Optimizing a nanobody against regulator of microtubule dynamics protein 1

Target, regulator of microtubule dynamics protein 1 from *Rhodothermus* (possibly one domain of it): MRSGKSRLLIVALWLLGAKVGWAQDGLWLAHVDSLWQQGAFEEALALLDDSLQRNPNAAELLWRRSRLRVELGLRARDKERRRGLYRLGLEDARAAIAADSLNSRAYVAAAIAAGRLALVSGPRAKVELARQIRAYIDRALALDPNDDIAYHLRGRWRYEVATLSFFERTLVRLIYGGLPDASLEEAAEDFRRALALRERVVHHLELGRTLLRLGDREGAIHELERALALPPTEPDDTTYQAEARRLLARIR
Starting nanobody, the first reference, numbered sequentially along the chain: QVQLQESGGGLVQAGGSLRLSCAASGRTFSILVMGWFRQAPGKEREFVATIRWIDGSTYYTDSVKGRFTISRDNAKNTVYLQMNSLKPDDTAVYYCAALTGASEGDSMLGWYNYWGQGTQVTVSS

Predicted starting complex, target first:
Amino acid sequence: MRSGKSRLLIVALWLLGAKVGWAQDGLWLAHVDSLWQQGAFEEALALLDDSLQRNPNAAELLWRRSRLRVELGLRARDKERRRGLYRLGLEDARAAIAADSLNSRAYVAAAIAAGRLALVSGPRAKVELARQIRAYIDRALALDPNDDIAYHLRGRWRYEVATLSFFERTLVRLIYGGLPDASLEEAAEDFRRALALRERVVHHLELGRTLLRLGDREGAIHELERALALPPTEPDDTTYQAEARRLLARIR
Amino acid sequence: QVQLQESGGGLVQAGGSLRLSCAASGRTFSILVMGWFRQAPGKEREFVATIRWIDGSTYYTDSVKGRFTISRDNAKNTVYLQMNSLKPDDTAVYYCAALTGASEGDSMLGWYNYWGQGTQVTVSS
Repeated sequence: MRSGKSRLLIVALWLLGAKVGWAQDGLWLAHVDSLWQQGAFEEALALLDDSLQRNPNAAELLWRRSRLRVELGLRARDKERRRGLYRLGLEDARAAIAADSLNSRAYVAAAIAAGRLALVSGPRAKVELARQIRAYIDRALALDPNDDIAYHLRGRWRYEVATLSFFERTLVRLIYGGLPDASLEEAAEDFRRALALRERVVHHLELGRTLLRLGDREGAIHELERALALPPTEPDDTTYQAEARRLLARIR
Repeated sequence: QVQLQESGGGLVQAGGSLRLSCAASGRTFSILVMGWFRQAPGKEREFVATIRWIDGSTYYTDSVKGRFTISRDNAKNTVYLQMNSLKPDDTAVYYCAALTGASEGDSMLGWYNYWGQGTQVTVSS
């Protein structure tokens, strides 16, 4: 839907924006978030870029652009473009933190971007990013203990640390400065907390994956079936559901 | 796939020397780090030494510094552990290990890990 009425309304509100500032910001951000939900990432990014030229230190715009750049990076076929988008996403999230150090969503965005950048980084950078990710997550949860995404990210972080091989753990500890300890039980607890706050396909998927590593086969099947039973309403849900099917096929 | 084969273990008297070798085969161009670990009877496996493949930089556990030297031969895809001034406490099975590229999937910290079968070093008093 490319409603001329919707675009005309947004333009009209911007022209009158000085008179209704707070209401305008809320409506405009809701429009950006709606485009994100529809998977219209390029369109949402163009709106954020335009607004950030006029208001370059707006934390609410910066963390959203960070998340959008990561989503574009996930879809990029070129490795250098993908790495570049993740780096730009992390820069935007850090700028959001600098603009408003009490914005929990900015720390969540930083953790997400840093996590994606770590996937395409060498060993020292991976460990340095992992330390930063944990710090961002801990700060996000201190600012908002009801953020289901922040619990999910801590669960993912804990899963990654808990599943390091003996060789990897040795290098991390002795050469790369170490990481806080973590367990698969702690990771599962974080995913359960995320689910208690908000049910999402990805929370069920990752809880199922973690329970499988813990040897709770029945629990893993239950969670993976729940992931598949949910309607795929978020942009990446079908990708997560495909992974849940792959995991179930390996178990059965 | 990388395969590792250790050699050079054996029995040696305290104060003696021994040289371990670890030959890598397969997709060796992907190796990032190689190293040596050891496991004494009844003890956990412990780190001994590593060498970074691209620039040859090395790191040693404290108990072997000054006595052990890790080195490489890029033409043979082989790492060596020169062990001098050996002590009975150095008695262990010595394992070669390699890390290659990032692991598959969405793991932010994973690498591919390869291990050799181990070679016994026994230091008699």

All structures and binding outcomes described here are computed by a model, not measured in the laboratory.

1. The first variant carries two substitutions in CDR3, L99I and M108A. This form of the binder is predicted to grip the target less tightly, so the starting design remains the reference. There, the binder's Leu99 lies against the target's Phe167 and Leu171. Its Met108 packs on the target's Ile133, Trp157 and Glu160, while its backbone hydrogen-bonds to Lys126 and Glu160. The model settles on no reliable placement for the variant, so its new contacts cannot be read. Alanine's much smaller side chain offers less surface for packing, which may contribute, but the two substitutions are not separated.

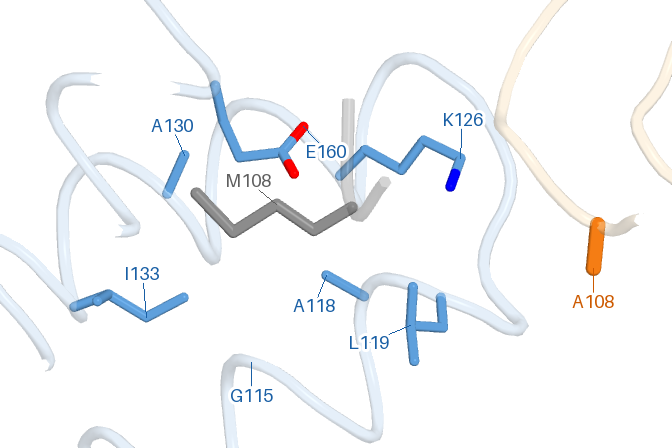
Close-up of M108A laid onto the starting design's pose, with the old side chain gray, the new one orange, and the target's Gly115, Ala118, Leu119, Lys126, Ala130, Ile133 and Glu160 blue. Only one of the repeated predictions is pictured each time, with dashes for its possible hydrogen bonds; only those that persist from model to model count as bonds in the text.

2. The next variant pairs L32F in CDR1 with N113S near the end of CDR3. Per the model, this pair probably does not alter affinity for the target, and the reference is unchanged. Phe32 keeps the contact that Leu32 makes with the target's Pro123. Asn113 hydrogen-bonds to the target's Ser165 and Glu168 and packs on Glu168; Ser113 keeps only the bond to Ser165 and rests on Phe167 instead. Backbone hydrogen bonds from the binder's Met108 to Lys126 and from its Trp111 to Glu168 also disappear. Serine is still polar, which may be why part of the hydrogen bonding survives.

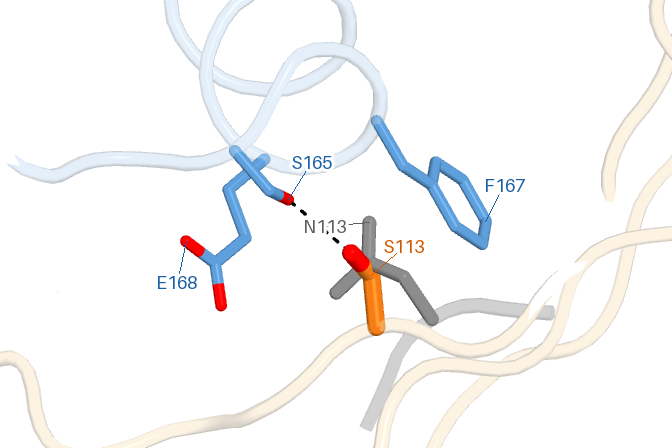
Close-up of N113S, with the target's Ser165, Phe167 and Glu168.

3. Here V33L in CDR1 accompanies N113L in CDR3. The variant is likely to bind the target less avidly than the reference, which therefore stays. Val33 makes only marginal contact with the target's Phe167, whereas Asn113 holds Ser165 and Glu168 through hydrogen bonds. No dependable pose emerges for the variant. Leucine's side chain cannot hydrogen-bond, so a loss of polar contact at position 113 is a plausible reason, though V33L could also play a part.

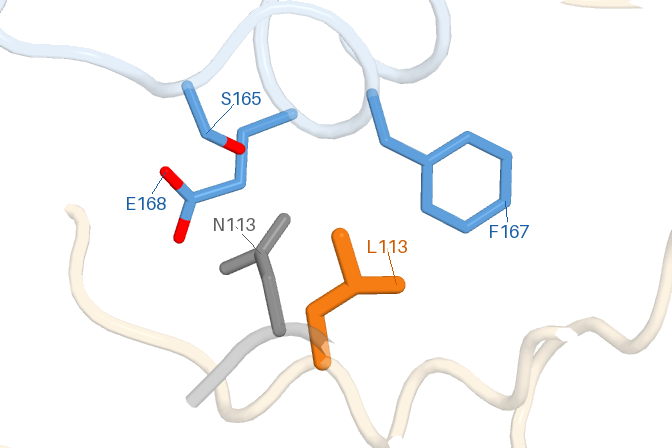
Close-up of N113L, with the target's Ser165, Phe167 and Glu168.

4. This variant combines I54D in CDR2 with E104D in CDR3. With both in place, the binder is now predicted to bind the target more readily, and it becomes the new reference. Neither position has a steady contact with the target before or after the change. Elsewhere, the binder's Leu99 moves from the target's Leu171 to Glu168, and its Trp111 gains contact with Leu164. These small shifts do not clearly explain the gain, and nothing shows which substitution matters.

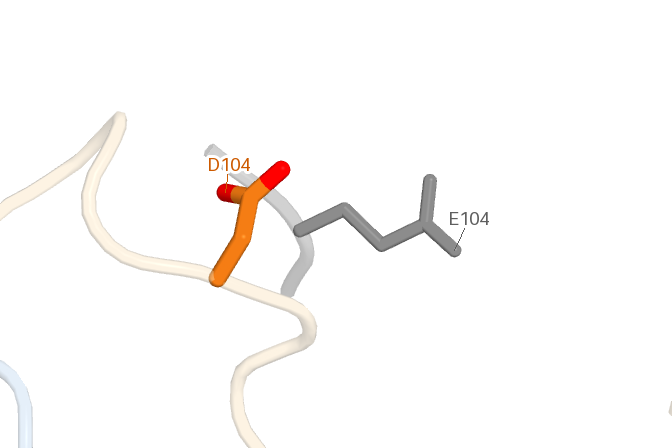
Close-up of E104D, where no target residue is close enough to be drawn.

5. A single substitution follows in CDR2, R52E. This form of the binder is predicted to grip the target much more tightly, and it becomes the reference. The old Arg52 sits near the target's Arg124, positive beside positive. Glu52 instead forms a salt bridge with Arg124, and also hydrogen-bonds to and packs on the target's Tyr176. Replacing repulsion with attraction is the likely reason. The gain comes even though the binder's Leu99 loses its contact with Glu168 and its Trp111 loses Leu164.

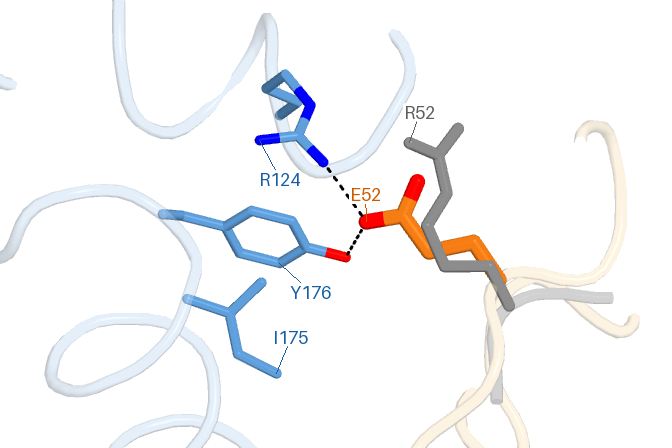
Close-up of R52E, with the target's Arg124, Ile175 and Tyr176.

6. Two CDR3 residues change together, L99W and M108K. Per the model, this pair probably lowers affinity for the target by a large margin, and the reference stays. Trp99 actually touches more of the target than Leu99 does: Pro123, Phe167, Glu168, Leu171 and Tyr176, with a hydrogen bond to Glu168. Lys108, however, keeps only packing on Glu160, giving up the contacts of Met108 with Ala130 and Trp157 and its backbone bond to Lys126. Nearby, the binder's Ser107 loses its hydrogen bond to Glu160, and its Leu109 leaves Lys126 and Leu164. The bulk of tryptophan may disturb this neighborhood, but the two changes cannot be told apart.

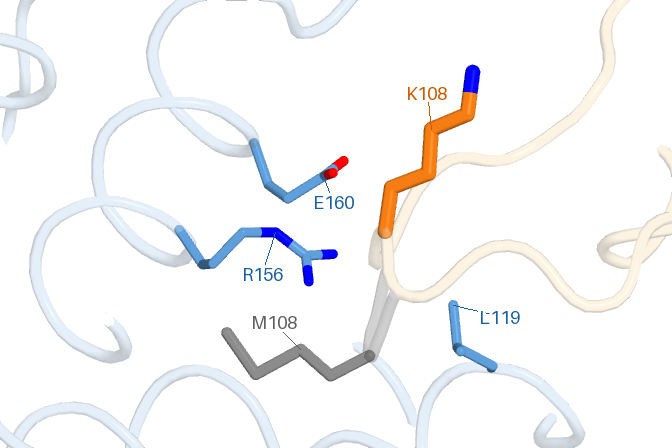
Close-up of M108K, with the old binder laid onto the new pose and the target's Leu119, Arg156 and Glu160.

7. This variant reverses the earlier CDR2 change with E52R and adds M108F in CDR3. It is likely to bind the target far less avidly than the reference, which is retained. Arg52 has no steady contact, so the salt bridge to the target's Arg124 and both interactions with Tyr176 vanish. Phe108, by contrast, adds packing on the target's Ala118 and Leu119 while keeping Ala130, Trp157 and Glu160. Because R52E alone brought a large gain, undoing it is the likely main cause, again through charge. What M108F does by itself stays unknown.

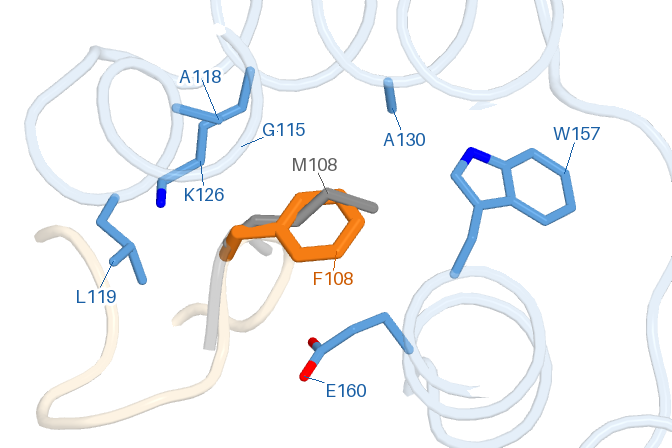
Close-up of M108F, with the target's Gly115, Ala118, Leu119, Lys126, Ala130, Trp157 and Glu160.

8. The substitution G105E stands alone in CDR3. With it, the binder is expected to bind the target as before, and the reference does not change. The backbone of Gly105 hydrogen-bonds to the target's Arg116; Glu105 loses that bond and merely grazes Leu119. An acidic side chain might be expected to seek Arg116, but no such contact appears. That one backbone bond therefore seems to count for little.

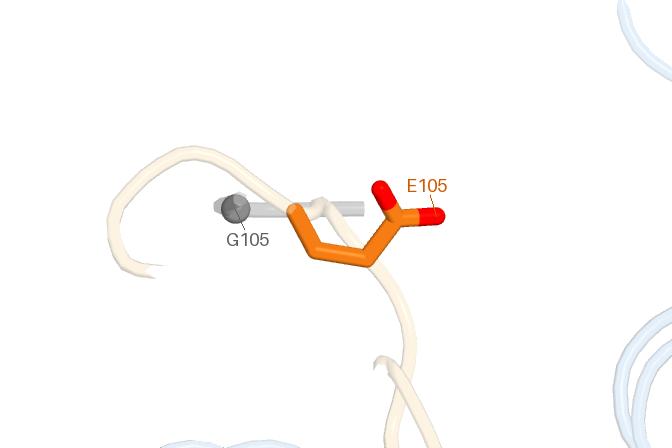
Close-up of G105E, where no target residue is close enough to be drawn.

9. Position 52 in CDR2 is tested again, with E52V. This form of the binder is predicted to grip the target less tightly, and the reference stays. Val52 only skims the target's Tyr176 and has no interaction with Arg124, while the binder's Trp111 picks up Leu164. Valine is uncharged and cannot replace the salt bridge, which probably accounts for the loss.

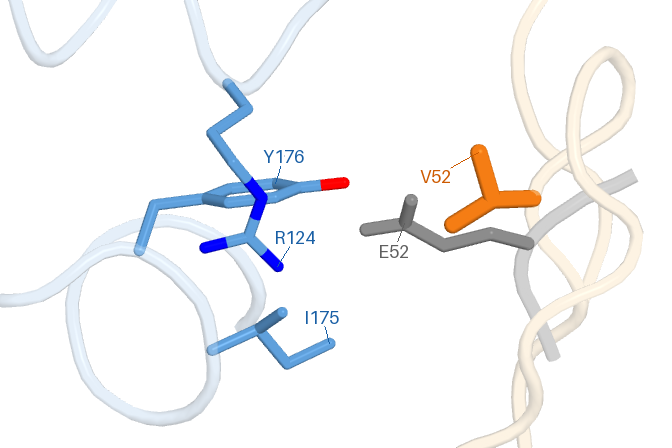
Close-up of E52V, with the target's Arg124, Ile175 and Tyr176.

10. Now L99F is made alone in CDR3. Per the model, it probably lowers affinity for the target greatly, and the reference is kept. Phe99 leaves the target's Phe167 for Leu171. The binder's framework shifts as well: Phe37 loses Phe166 and Thr170, while Arg45 gains Phe167 and Phe47 gains Leu171 and Ile175. CDR1 residue Val33 also lets go of Leu171. The larger aromatic ring may not fit without displacing its neighbors.

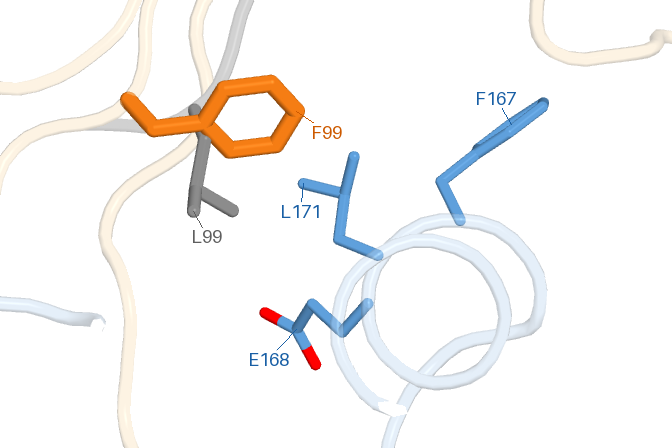
Close-up of L99F, with the target's Phe167, Glu168 and Leu171.

11. Two more CDR3 residues change, A98I and L109Y. The variant is likely to bind the target about as well as the reference, which remains. Ile98, like Ala98, only brushes the target's Phe167. Tyr109 gives up the packing of Leu109 on Lys126 and Leu164 and scarcely meets Leu119. The binder's Ser107 loses its bond to Glu160, and its Met108 loses Ala130 and Trp157. Against this, its Tyr59 gains a hydrogen bond to the backbone of Leu174, and its Leu99 gains Pro123 and Glu168. These gains may offset the losses.

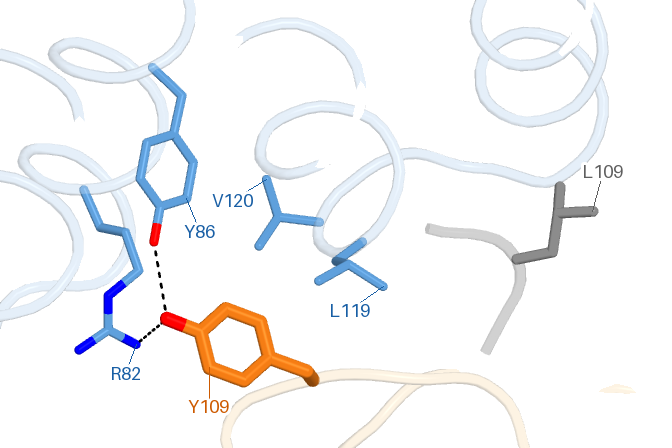
Close-up of L109Y from the A98I, L109Y variant, with the old binder laid onto the new pose and the target's Arg82, Tyr86, Leu119 and Val120.

12. L109Y is then made without its former partner. With this change, the binder is again expected to bind the target as before, and the reference stands. Tyr109 has no steady contact. The binder's Ser107 loses Glu160, and its Met108 loses both the backbone bond to Lys126 and the packing on Ala130; only a contact between its Leu99 and Glu168 is gained. The contacts alone would suggest a loss, so they do not explain why the prediction holds level.

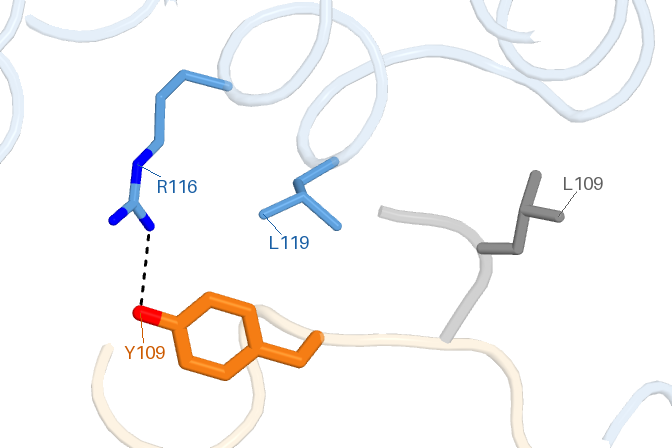
Close-up of L109Y made alone, with the old binder laid onto the new pose and the target's Arg116 and Leu119.

13. Two CDR3 glycines are replaced, G101D and G105L. This form of the binder is predicted to grip the target more tightly, and it becomes the reference. Asp101, like Gly101, has no steady contact. Leu105 loses the backbone bond to the target's Arg116 and only grazes Leu119. The visible gain lies next door, where the binder's Leu109 now also packs on the target's Val127 and Ala130. Replacing flexible glycines may steady the loop, but the credit cannot be divided between them.

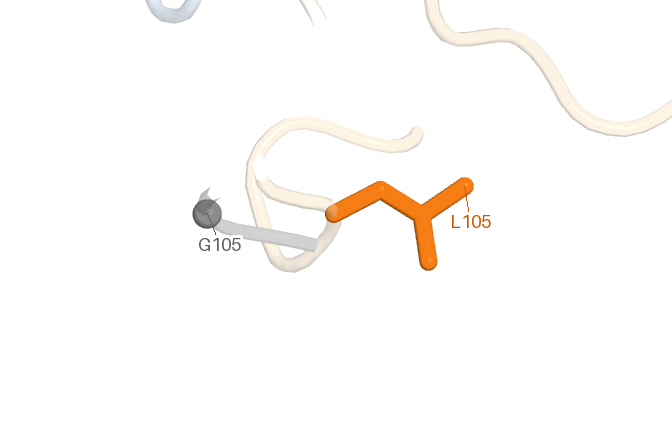
Close-up of G105L, where no target residue is close enough to be drawn.

14. The last variant joins L99F with L109T, both in CDR3. Per the model, the pair probably lowers affinity for the target by a large margin, so the reference stands. Phe99 touches the target's Phe167, Glu168 and Leu171, more than Leu99 does. Thr109 nearly loses touch, giving up Lys126, Val127, Ala130, Leu164 and a backbone bond to Glu160. The binder's Asp106 also loses its salt bridge with Arg116 and its backbone bond to Arg156, and Ser107 its bond to Glu160. Since L99F alone was already strongly unfavorable, it probably contributes here too; the share due to threonine is unresolved.

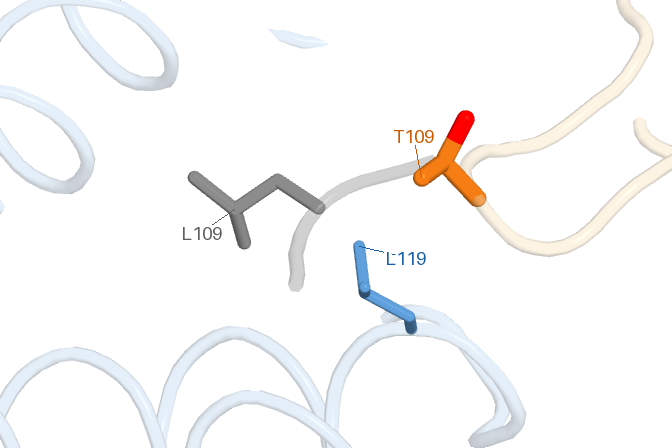
Close-up of L109T, with the old binder laid onto the new pose and the target's Leu119.

The best design overall is the G101D, G105L variant, which also carries I54D, E104D and R52E. It is predicted to bind far better than the starting nanobody.

Final nanobody: QVQLQESGGGLVQAGGSLRLSCAASGRTFSILVMGWFRQAPGKEREFVATIEWDDGSTYYTDSVKGRFTISRDNAKNTVYLQMNSLKPDDTAVYYCAALTDASDLDSMLGWYNYWGQGTQVTVSS

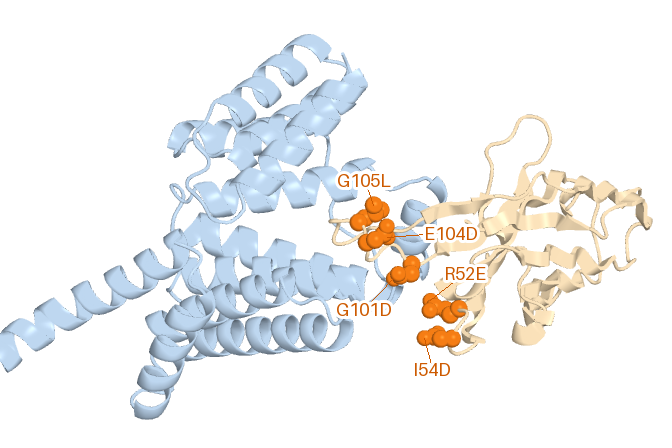
The whole final complex, target pale blue and binder pale orange, with the side chains that differ from the start as orange spheres.

What this target wants from a binder, as far as the predictions go, begins with charge at position 52. They favor glutamate there, near the target's Arg124 and Tyr176; valine is worse, and arginine worse still. In the final model Glu52 holds Tyr176, while the binder's Tyr59 hydrogen-bonds to Arg124, so the salt bridge itself may not persist.

Position 99 favors leucine against Phe167. Phenylalanine is strongly unfavorable even alone, and tryptophan and isoleucine fared poorly in company. Extra contacts made by a larger aromatic residue are no guarantee of tighter predicted binding.

Methionine at 108 packs well beside Ala130, Trp157 and Glu160, but its replacements were never tested alone, so its importance is only suggested. Position 109 is more forgiving: leucine packs well, and tyrosine is tolerated. At 113, a polar residue that can bond to Ser165 or Glu168 looks safer than leucine, again with a partner change clouding the case.

Framework residues Phe37, Phe47 and Trp115 supply a hydrophobic face for the target's Phe166, Phe167, Thr170 and Leu174. They were not varied, so their value is inferred from contacts alone. Finally, the changes at 54, 101, 104 and 105 show that predicted gains can come with little or no direct contact, though which of them matter remains open.